Mutations in a minibinder against carbohydrate sulfotransferase

The target was a carbohydrate sulfotransferase, or possibly one domain of it.

Target sequence: MQSEKCCPKFDPAPWQEKRFDWHDKLFVKDHVFTLFYMPITFGRTVKRMLKKLEASDATCQDNMILSDHTSKWNMDLYMAVDKPLKDAENVTFNGHMLSKVYEGPYKDTGKWCNDFETFAGEHKLNINQWFMWYTTCPKCAKKYGKNYVAILGKTNYLL

Starting binder sequence: RLRLLALAFFGAYAAMAQRLVAIYQERRRRGGDDDDLDEELEELEEEMEEAKKSYFKEYMKYFKQ

Predicted structure:
């Protein structure tokens, strides 16, 4: 009876306190309408993106879904993909990336954002774009006993 | 302030997308027609709607303050 399909268990090691460069890393981009930062159309957007993945026989690499909270009214959503999708907004990421993984309840997200900024400063990096990677649903977090959130940043060197 | 509050509520809901992706990809691997996975997908979609309603309700309490 317990045939629950949980999120893939997240492995923090490749992303914990890492600096790396992306060269034409492929994503499909979509958007979510938000109401004062509250996502309204999130489920609809994810299903739309998944249908496009299926139509192109593509997969979501590393199960990576990045959220960029751009304004009170919009959140951009990026899904890492192994090939370009038909009828979709395909984008590539280039540049110096910083990542750090946090473990704990979602209420600590503010503390994690502050820490990530400090971490970037320790490396003399300015964060010009922030991405949140929410890795573990509540049900799966309860089952695994852990919840991870990764923060990724597009960076440049402080001048 | 409102941005940080939204992040706190959104995270749990957003993470359900990870499970949705996992179910969709497993369905494709199994050939697209699997009664157990279709049932899990329906359950997850109900859970996502419940989660959306729940945190919208909680979020509106803070917004009104």
């Amino acid at each position: 009876m317990q045939s629950e399909k949980c999120c893939p268990k997240f492995d923090p090691a490749p992303w914990q306190e890492k600096r790396f460069d992306w060269h034409d890393k492929l994503f499909v981009k979509d958007h979510v309408f938000t109401l004062f930062y509250m996502p309204i159309t999130f489920g609809r957007t994810v299903k739309r993106m998944l249908k496009k993945l299926e139509a192109s026989d593509a997969t979501c690499q590393d199960n990576m879904i990045l959220s960029d909270h751009t304004s009170k009214w919009n959140m951009d959503l990026y899904m890492a993909v192994d090939k370009p999708l038909k009828d979709a907004e395909n984008v590539t990421f280039n540049g110096h990336m910083l990542s750090k993984v946090y473990e704990g309840p979602y209420k600590d997200t503010g503390k994690w954002c502050n820490d990530f900024e400090t971490f970037a400063g320790e490396h003399k990096l300015n964060i010009n774009q922030w991405f949140m990677w929410y890795t573990t649903c509540p049900k799966c977090a309860k089952k695994y006993g852990k919840n991870y959130v990764a923060i990724l940043g597009k960076t440049n060197y402080l001048l | 302030r409102l941005r940080l509050l939204a992040l706190a509520f959104f995270g749990a809901y957003a993470a359900m997308a990870q499970r949705l992706v996992a179910i969709y990809q497993e369905r494709r691997r199994r050939g697209g027609d699997d009664d157990d996975l279709d049932e899990e997908l329906e359950e997850l979609e109900e859970e996502m709607e419940e989660a959306k309603k729940s945190y919208f309700k909680e979020y509106m309490k803070y917004f009104k303050q």

All structures and binding effects described here were inferred by computation, and none was observed experimentally.

The first mutant changed glutamine 18 to serine in the binder's first helix. Gln18 had packed against target Cys7 and Thr135 and hydrogen-bonded to Asn63. Predicted affinity was essentially unchanged, and the starting design remained the running best. Serine lost the packing but kept a backbone hydrogen bond to Asn63 and added a bond to the Tyr134 backbone, which may have compensated.

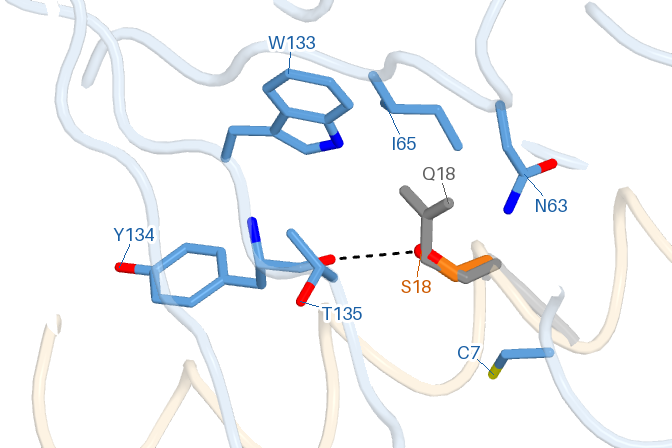
Glutamine 18 to serine near target Cys7, Asn63, Tyr134 and Thr135, with the old side chain gray, the new one orange and target residues blue. Throughout, dashed lines are the polar contacts of just the one model drawn; the discussion ignores those that don't recur across predictions.

Next came alanine 15 to valine, where the binder's methyl group lay against target Tyr134, Thr136 and Cys137. The predicted effect was strongly negative. The mutant could not be placed reliably on the target, so its contacts are unknown, but a branched side chain was probably too large for this space.

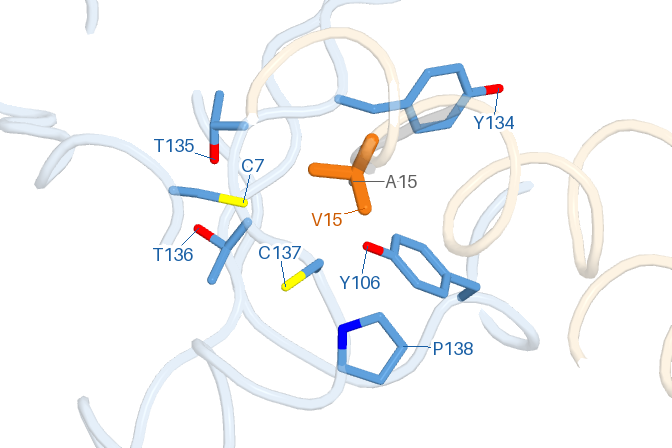
Alanine 15 to valine beside target Tyr134, Thr136 and Cys137.

Leucine 7 to methionine altered a first-helix residue that rested on target His69 and Thr109. Predicted affinity rose, and this mutant became the running best. Methionine kept both contacts and also reached Met132, suggesting that a longer, flexible nonpolar chain filled the site better. Nearby, binder Arg3 gained contact with His69, and Leu4 with Gly110.

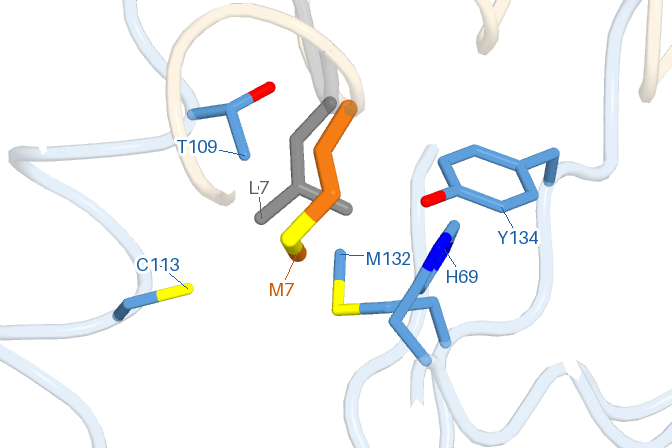
Leucine 7 to methionine among target His69, Thr109 and Met132.

On the Met7 background, arginine 3 to lysine was combined with arginine 19 to glutamate. Arg3 had packed on target Tyr37 and His69. Arg19 had hydrogen-bonded to the Cys6 backbone and lain against Cys7, Cys137, Cys140 and the like-charged Lys139. The pair was predicted to weaken binding. Lys3 kept its packing and bonded to the His69 backbone, while Glu19 formed a salt bridge with Lys139 but lost the cysteine contacts, possibly a poor exchange.

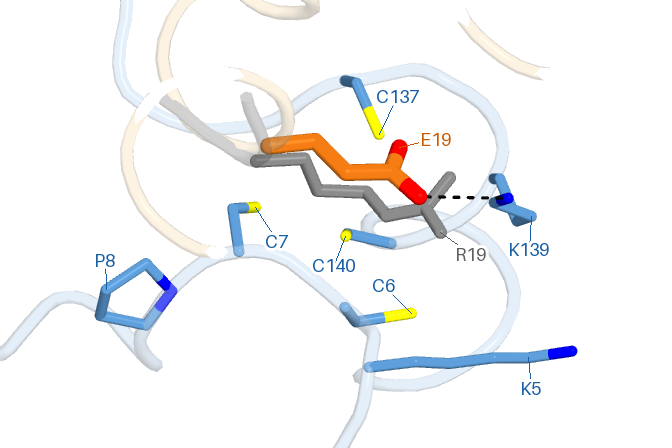
Arginine 19 to glutamate near target Cys6, Cys7, Cys137, Lys139 and Cys140.

Arginine 3 to lysine was then made alone, again at the contact with target Tyr37 and His69. The predicted effect was neutral, and the mutation was not kept. Lysine preserved the packing and bonded to the His69 backbone, so either long, positive side chain seemed adequate. This pointed to Glu19 as the likely liability in the preceding pair.

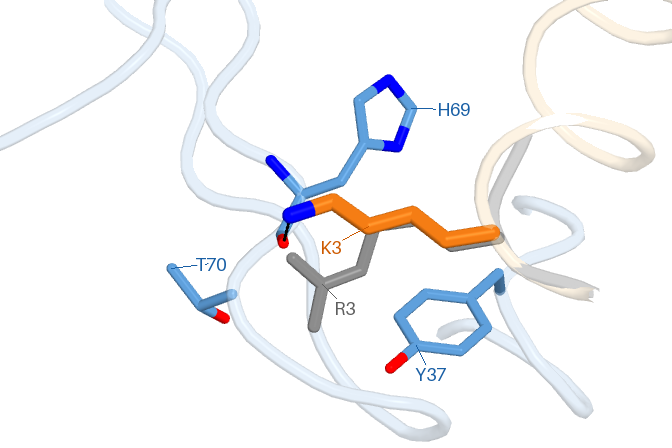
Arginine 3 to lysine beside target Tyr37 and His69.

Phenylalanine 10 to methionine replaced a binder ring surrounded by target Pro39, Phe42, His69, Met75 and Tyr134. The modelled interaction got much weaker. Methionine retained these neighbours except Phe42, and binder Arg3 and Leu4 lost contact with His69 and Cys113, respectively. A flexible chain probably filled this aromatic-rich site less well than a flat ring.

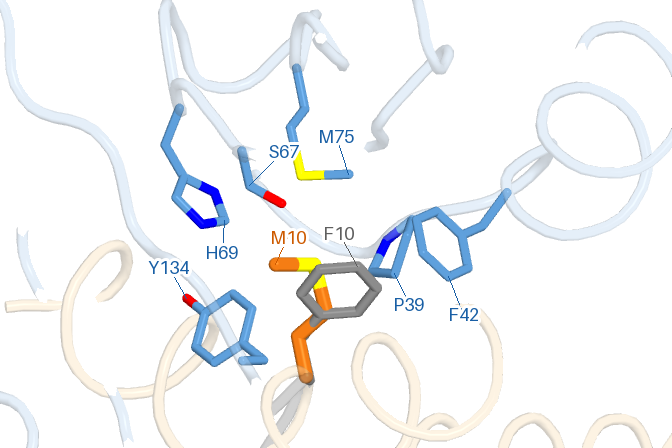
Phenylalanine 10 to methionine among target Pro39, Phe42, His69, Met75 and Tyr134.

Arginine 1 to phenylalanine was paired with isoleucine 23 to valine. The binder's terminal Arg1 had no persistent partner, whereas Ile23 packed on target Cys6. Predicted affinity fell. Phe1 also found no partner, and the shorter Val23 only grazed Cys6. Reduced packing there was a plausible cause, although the mutations were not separated.

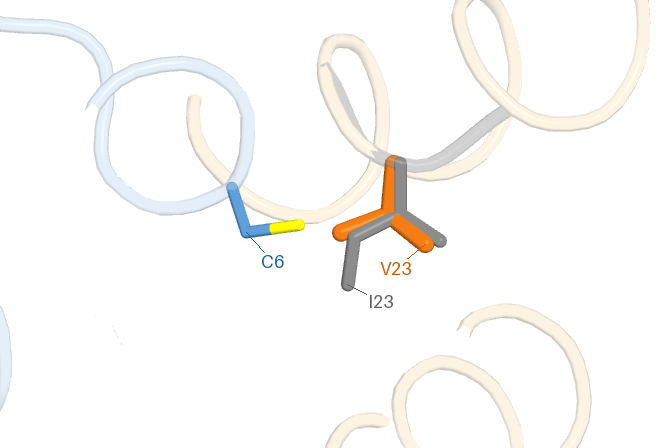
Isoleucine 23 to valine next to target Cys6.

Another mutant joined phenylalanine 10 to tryptophan with arginine 19 to glutamine, altering the ring beside target Phe42 and His69 and the chain lying along the target's cysteines. Predicted affinity was far lower. Trp10 lost His69, Gln19 kept only the hydrogen bond to the Cys6 backbone, and binder Gln18 and Val21 lost contacts with Asn63. An oversized ring, reduced packing at position 19, or both could have been responsible.

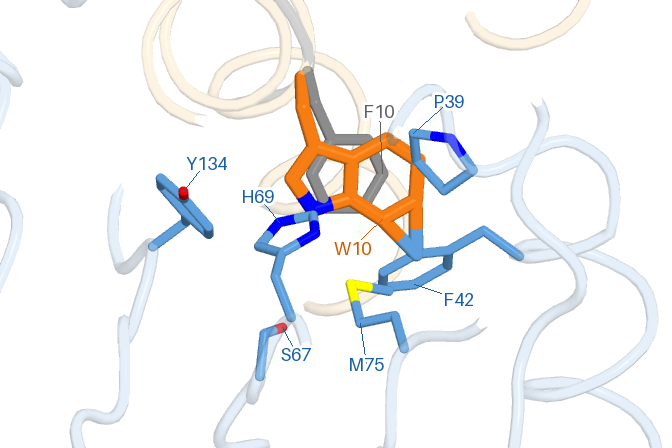
Phenylalanine 10 to tryptophan among target Pro39, Phe42, His69, Met75 and Tyr134.

Further along the first helix, valine 21 to leucine accompanied alanine 22 to histidine. Val21 had touched target Leu50, Cys60, Asn63 and Ile65, and Ala22 had touched Pro8. The modelled interaction got stronger, and both mutations joined Met7 in the running best. Leu21 kept the same partners, while His22 added Cys7. Binder Gln25, Arg27 and Arg28 gained polar contacts with Asn63, Glu54 and Thr59, respectively. The larger side chains may have fitted more closely, but neither could be credited alone.

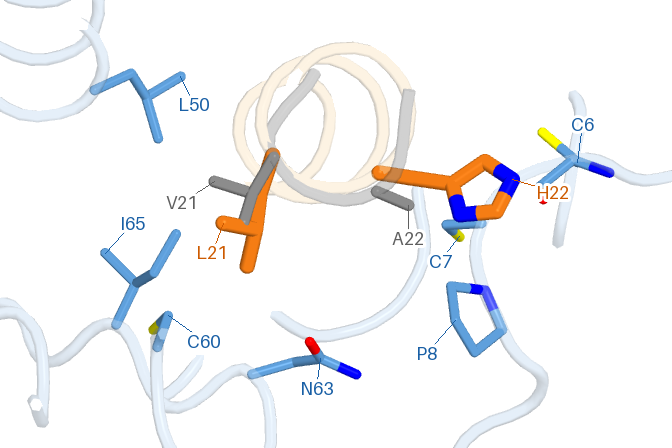
Valine 21 to leucine and alanine 22 to histidine near target Cys7, Pro8, Leu50, Cys60, Asn63 and Ile65.

Arginine 28 to methionine removed a binder charge that formed a salt bridge with target Asp57, from a residue that also hydrogen-bonded to Thr59 and the Ala58 backbone. Predicted affinity held about level, and arginine was retained. Methionine packed on Glu54 and Asp57 without those bonds, suggesting that they contributed little or that packing replaced them.

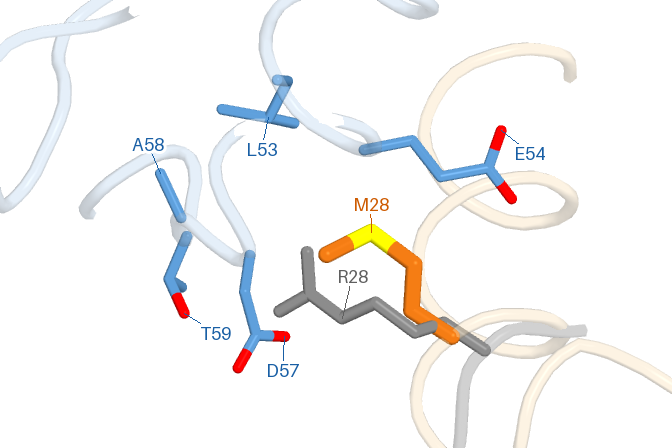
Arginine 28 to methionine near target Glu54, Asp57, Ala58 and Thr59.

Leucine 4 to glutamate introduced a charge where the binder lay against target Gly110 and Cys113. This was predicted to leave binding much as it was, and the running best stood. Glutamate kept only the Gly110 contact, so the packing on Cys113 appeared dispensable.

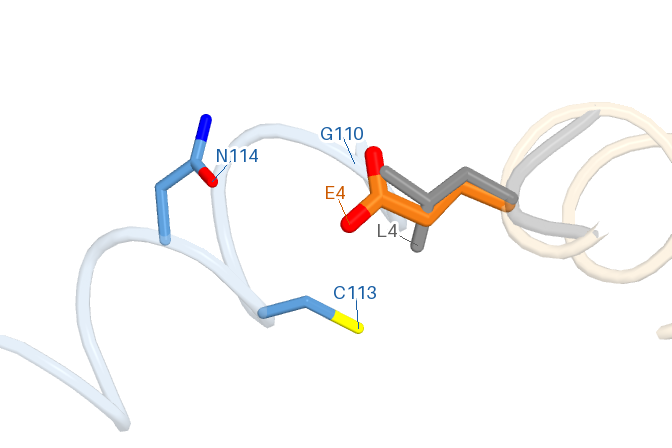
Leucine 4 to glutamate beside target Gly110 and Cys113.

In the binder's second helix, tyrosine 55 to alanine removed a ring that only brushed target Met38. Predicted affinity rose sharply, making this mutant the running best. Ala55 had no lasting target contact, but the first helix's contacts shifted. Phe10 gained Met38 while losing Phe42 and His69, Tyr13 gained Pro39, and Gln18 bonded to the Tyr134 backbone. Removing bulk may have let the binder settle differently, though the contacts did not explain so large a gain.

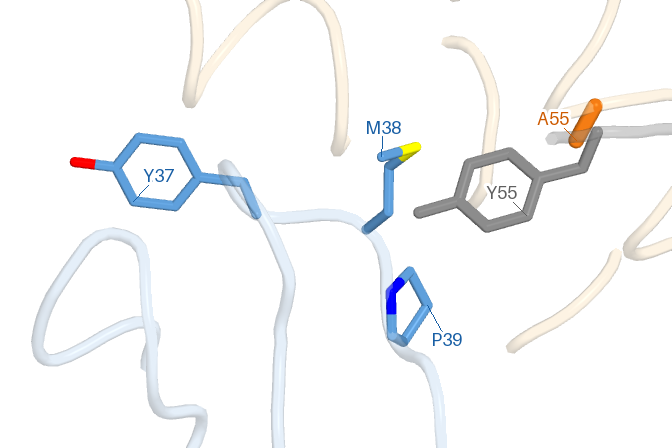
Tyrosine 55 to alanine near target Tyr37, Met38 and Pro39.

With Ala55 in place, leucine 4 to tyrosine was combined with phenylalanine 10 to leucine. Leu4 had packed on target Gly110 and Cys113, and Phe10 on Met38 and Pro39. The predicted effect was strongly negative. Both new residues kept those partners, but binder Gln18 and Lys52 lost hydrogen bonds to the Tyr134 and Ile40 backbones. The earlier methionine result cast suspicion on the loss of the Phe10 ring, without clearing Tyr4.

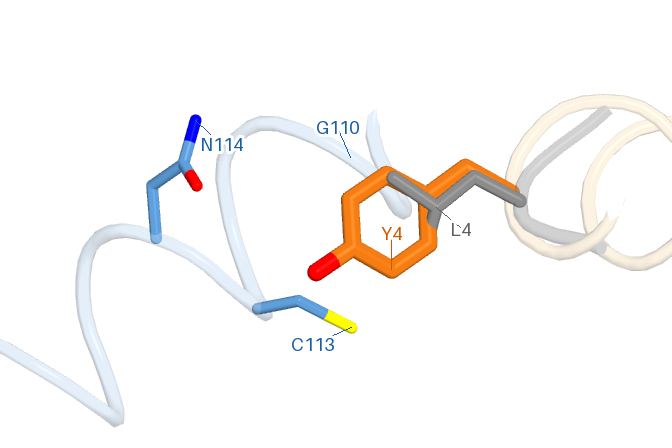
Leucine 4 to tyrosine beside target Gly110 and Cys113.

Glycine 11 to alanine added a methyl group where the first helix made only marginal contact with target Tyr106 and Tyr134. Predicted affinity scarcely moved, and glycine stayed. Alanine packed on both rings, so there seemed to be room for a methyl but little reward for it.

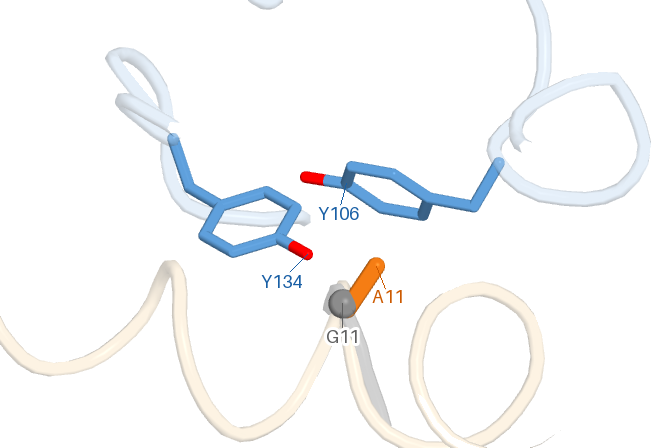
Glycine 11 to alanine beside target Tyr106 and Tyr134.

Arginine 28 to lysine varied the binder residue that packed on target Glu54 and Asp57, paired with the Asp57 charge and bonded to the Ala58 backbone. The modelled interaction was about as strong as before, and the mutation was not adopted. Lysine kept the salt bridge and bonded to the Asp57 and Ala58 backbones. Together with methionine, it suggested that this site accepted long, flexible chains, charged or not.

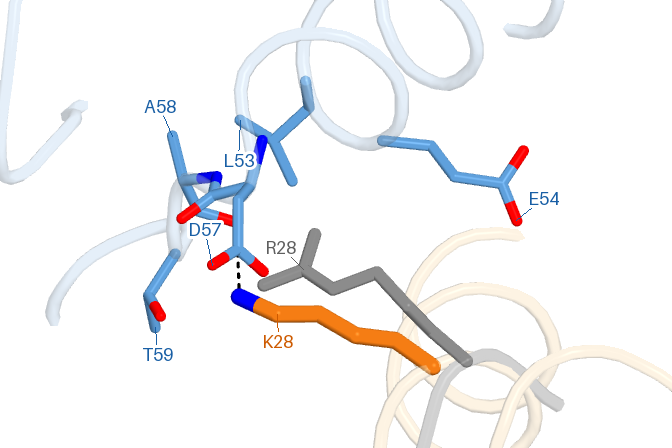
Arginine 28 to lysine near target Glu54, Asp57 and Ala58.

Alanine 6 to aspartate changed a small first-helix residue resting on target Tyr37. It was predicted to weaken binding greatly. Aspartate still touched Tyr37, but binder Leu2 lost Phe36 and Gln18 lost its bond to Tyr134. A carboxylate held against an aromatic ring probably shed water without finding a compensating partner.

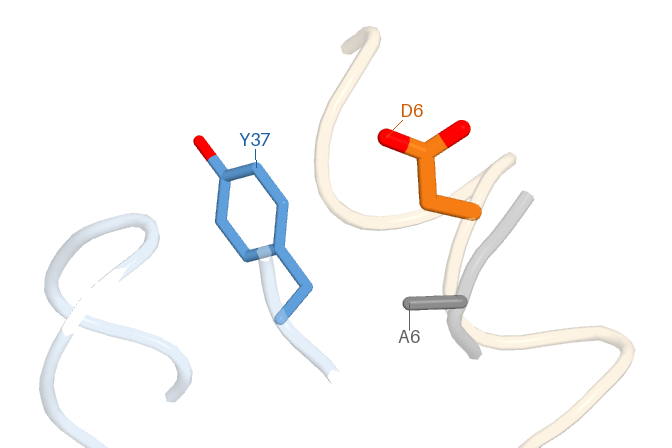
Alanine 6 to aspartate against target Tyr37.

Arginine 19 to tryptophan was made together with arginine 28 to phenylalanine. Arg19 had bonded to the target's Lys5 backbone and packed on Cys7, Cys137 and Cys140, while Arg28 had engaged Glu54, Asp57 and Ala58. Predicted affinity fell steeply. Trp19 touched Cys7, Cys137 and Lys139 without the hydrogen bond, and Phe28 merely packed on Asp57. Position 19 was the likelier source, given the earlier tolerance at 28, but a rigid ring may have suited neither.

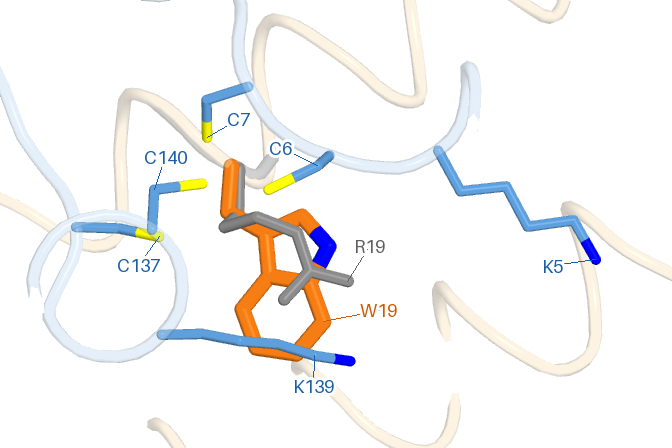
Arginine 19 to tryptophan near target Lys5, Cys7, Cys137, Lys139 and Cys140.

The best design overall carried leucine 7 to methionine, valine 21 to leucine, alanine 22 to histidine and tyrosine 55 to alanine. Its predicted affinity was far higher than that of the starting design, and its interface was modelled with confidence.

Final binder sequence: RLRLLAMAFFGAYAAMAQRLLHIYQERRRRGGDDDDLDEELEELEEEMEEAKKSAFKEYMKYFKQ

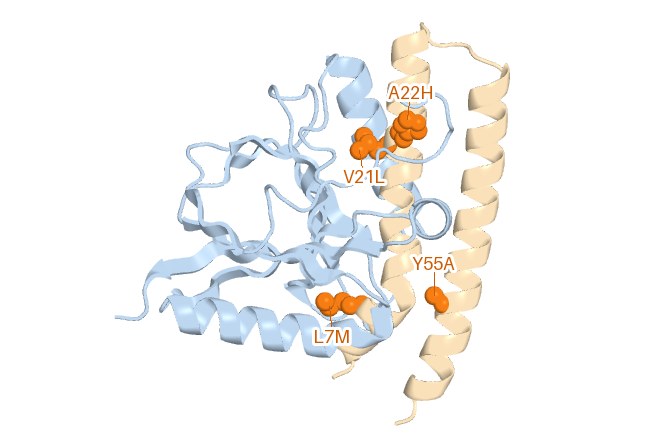
The final complex, with the target pale blue, the binder pale orange and side chains that differ from the start shown as orange spheres.

The predictions favored a binder whose first helix carried most of the interface, with flexible, nonpolar Met7 reaching target Met132, aromatic Phe10 beside Met38 and Pro39, and small alanines at positions 6 and 15. They also favored Leu21 and His22 as a pair, against target Leu50 and Cys60 and against Cys7 and Pro8, respectively. Long, hydrogen-bonding Arg19 appeared worth keeping along the target's cysteines despite nearby Lys139, although it was never changed alone. In the second helix, where Phe56, Tyr59 and Phe63 covered target Phe36 and Met38, alanine was preferred to tyrosine at position 55. Binder positions 3, 4, 11, 18 and 28 tolerated the single substitutions tried. The predictions argued against aspartate at position 6, a branched side chain at 15 and replacing the phenylalanine at 10.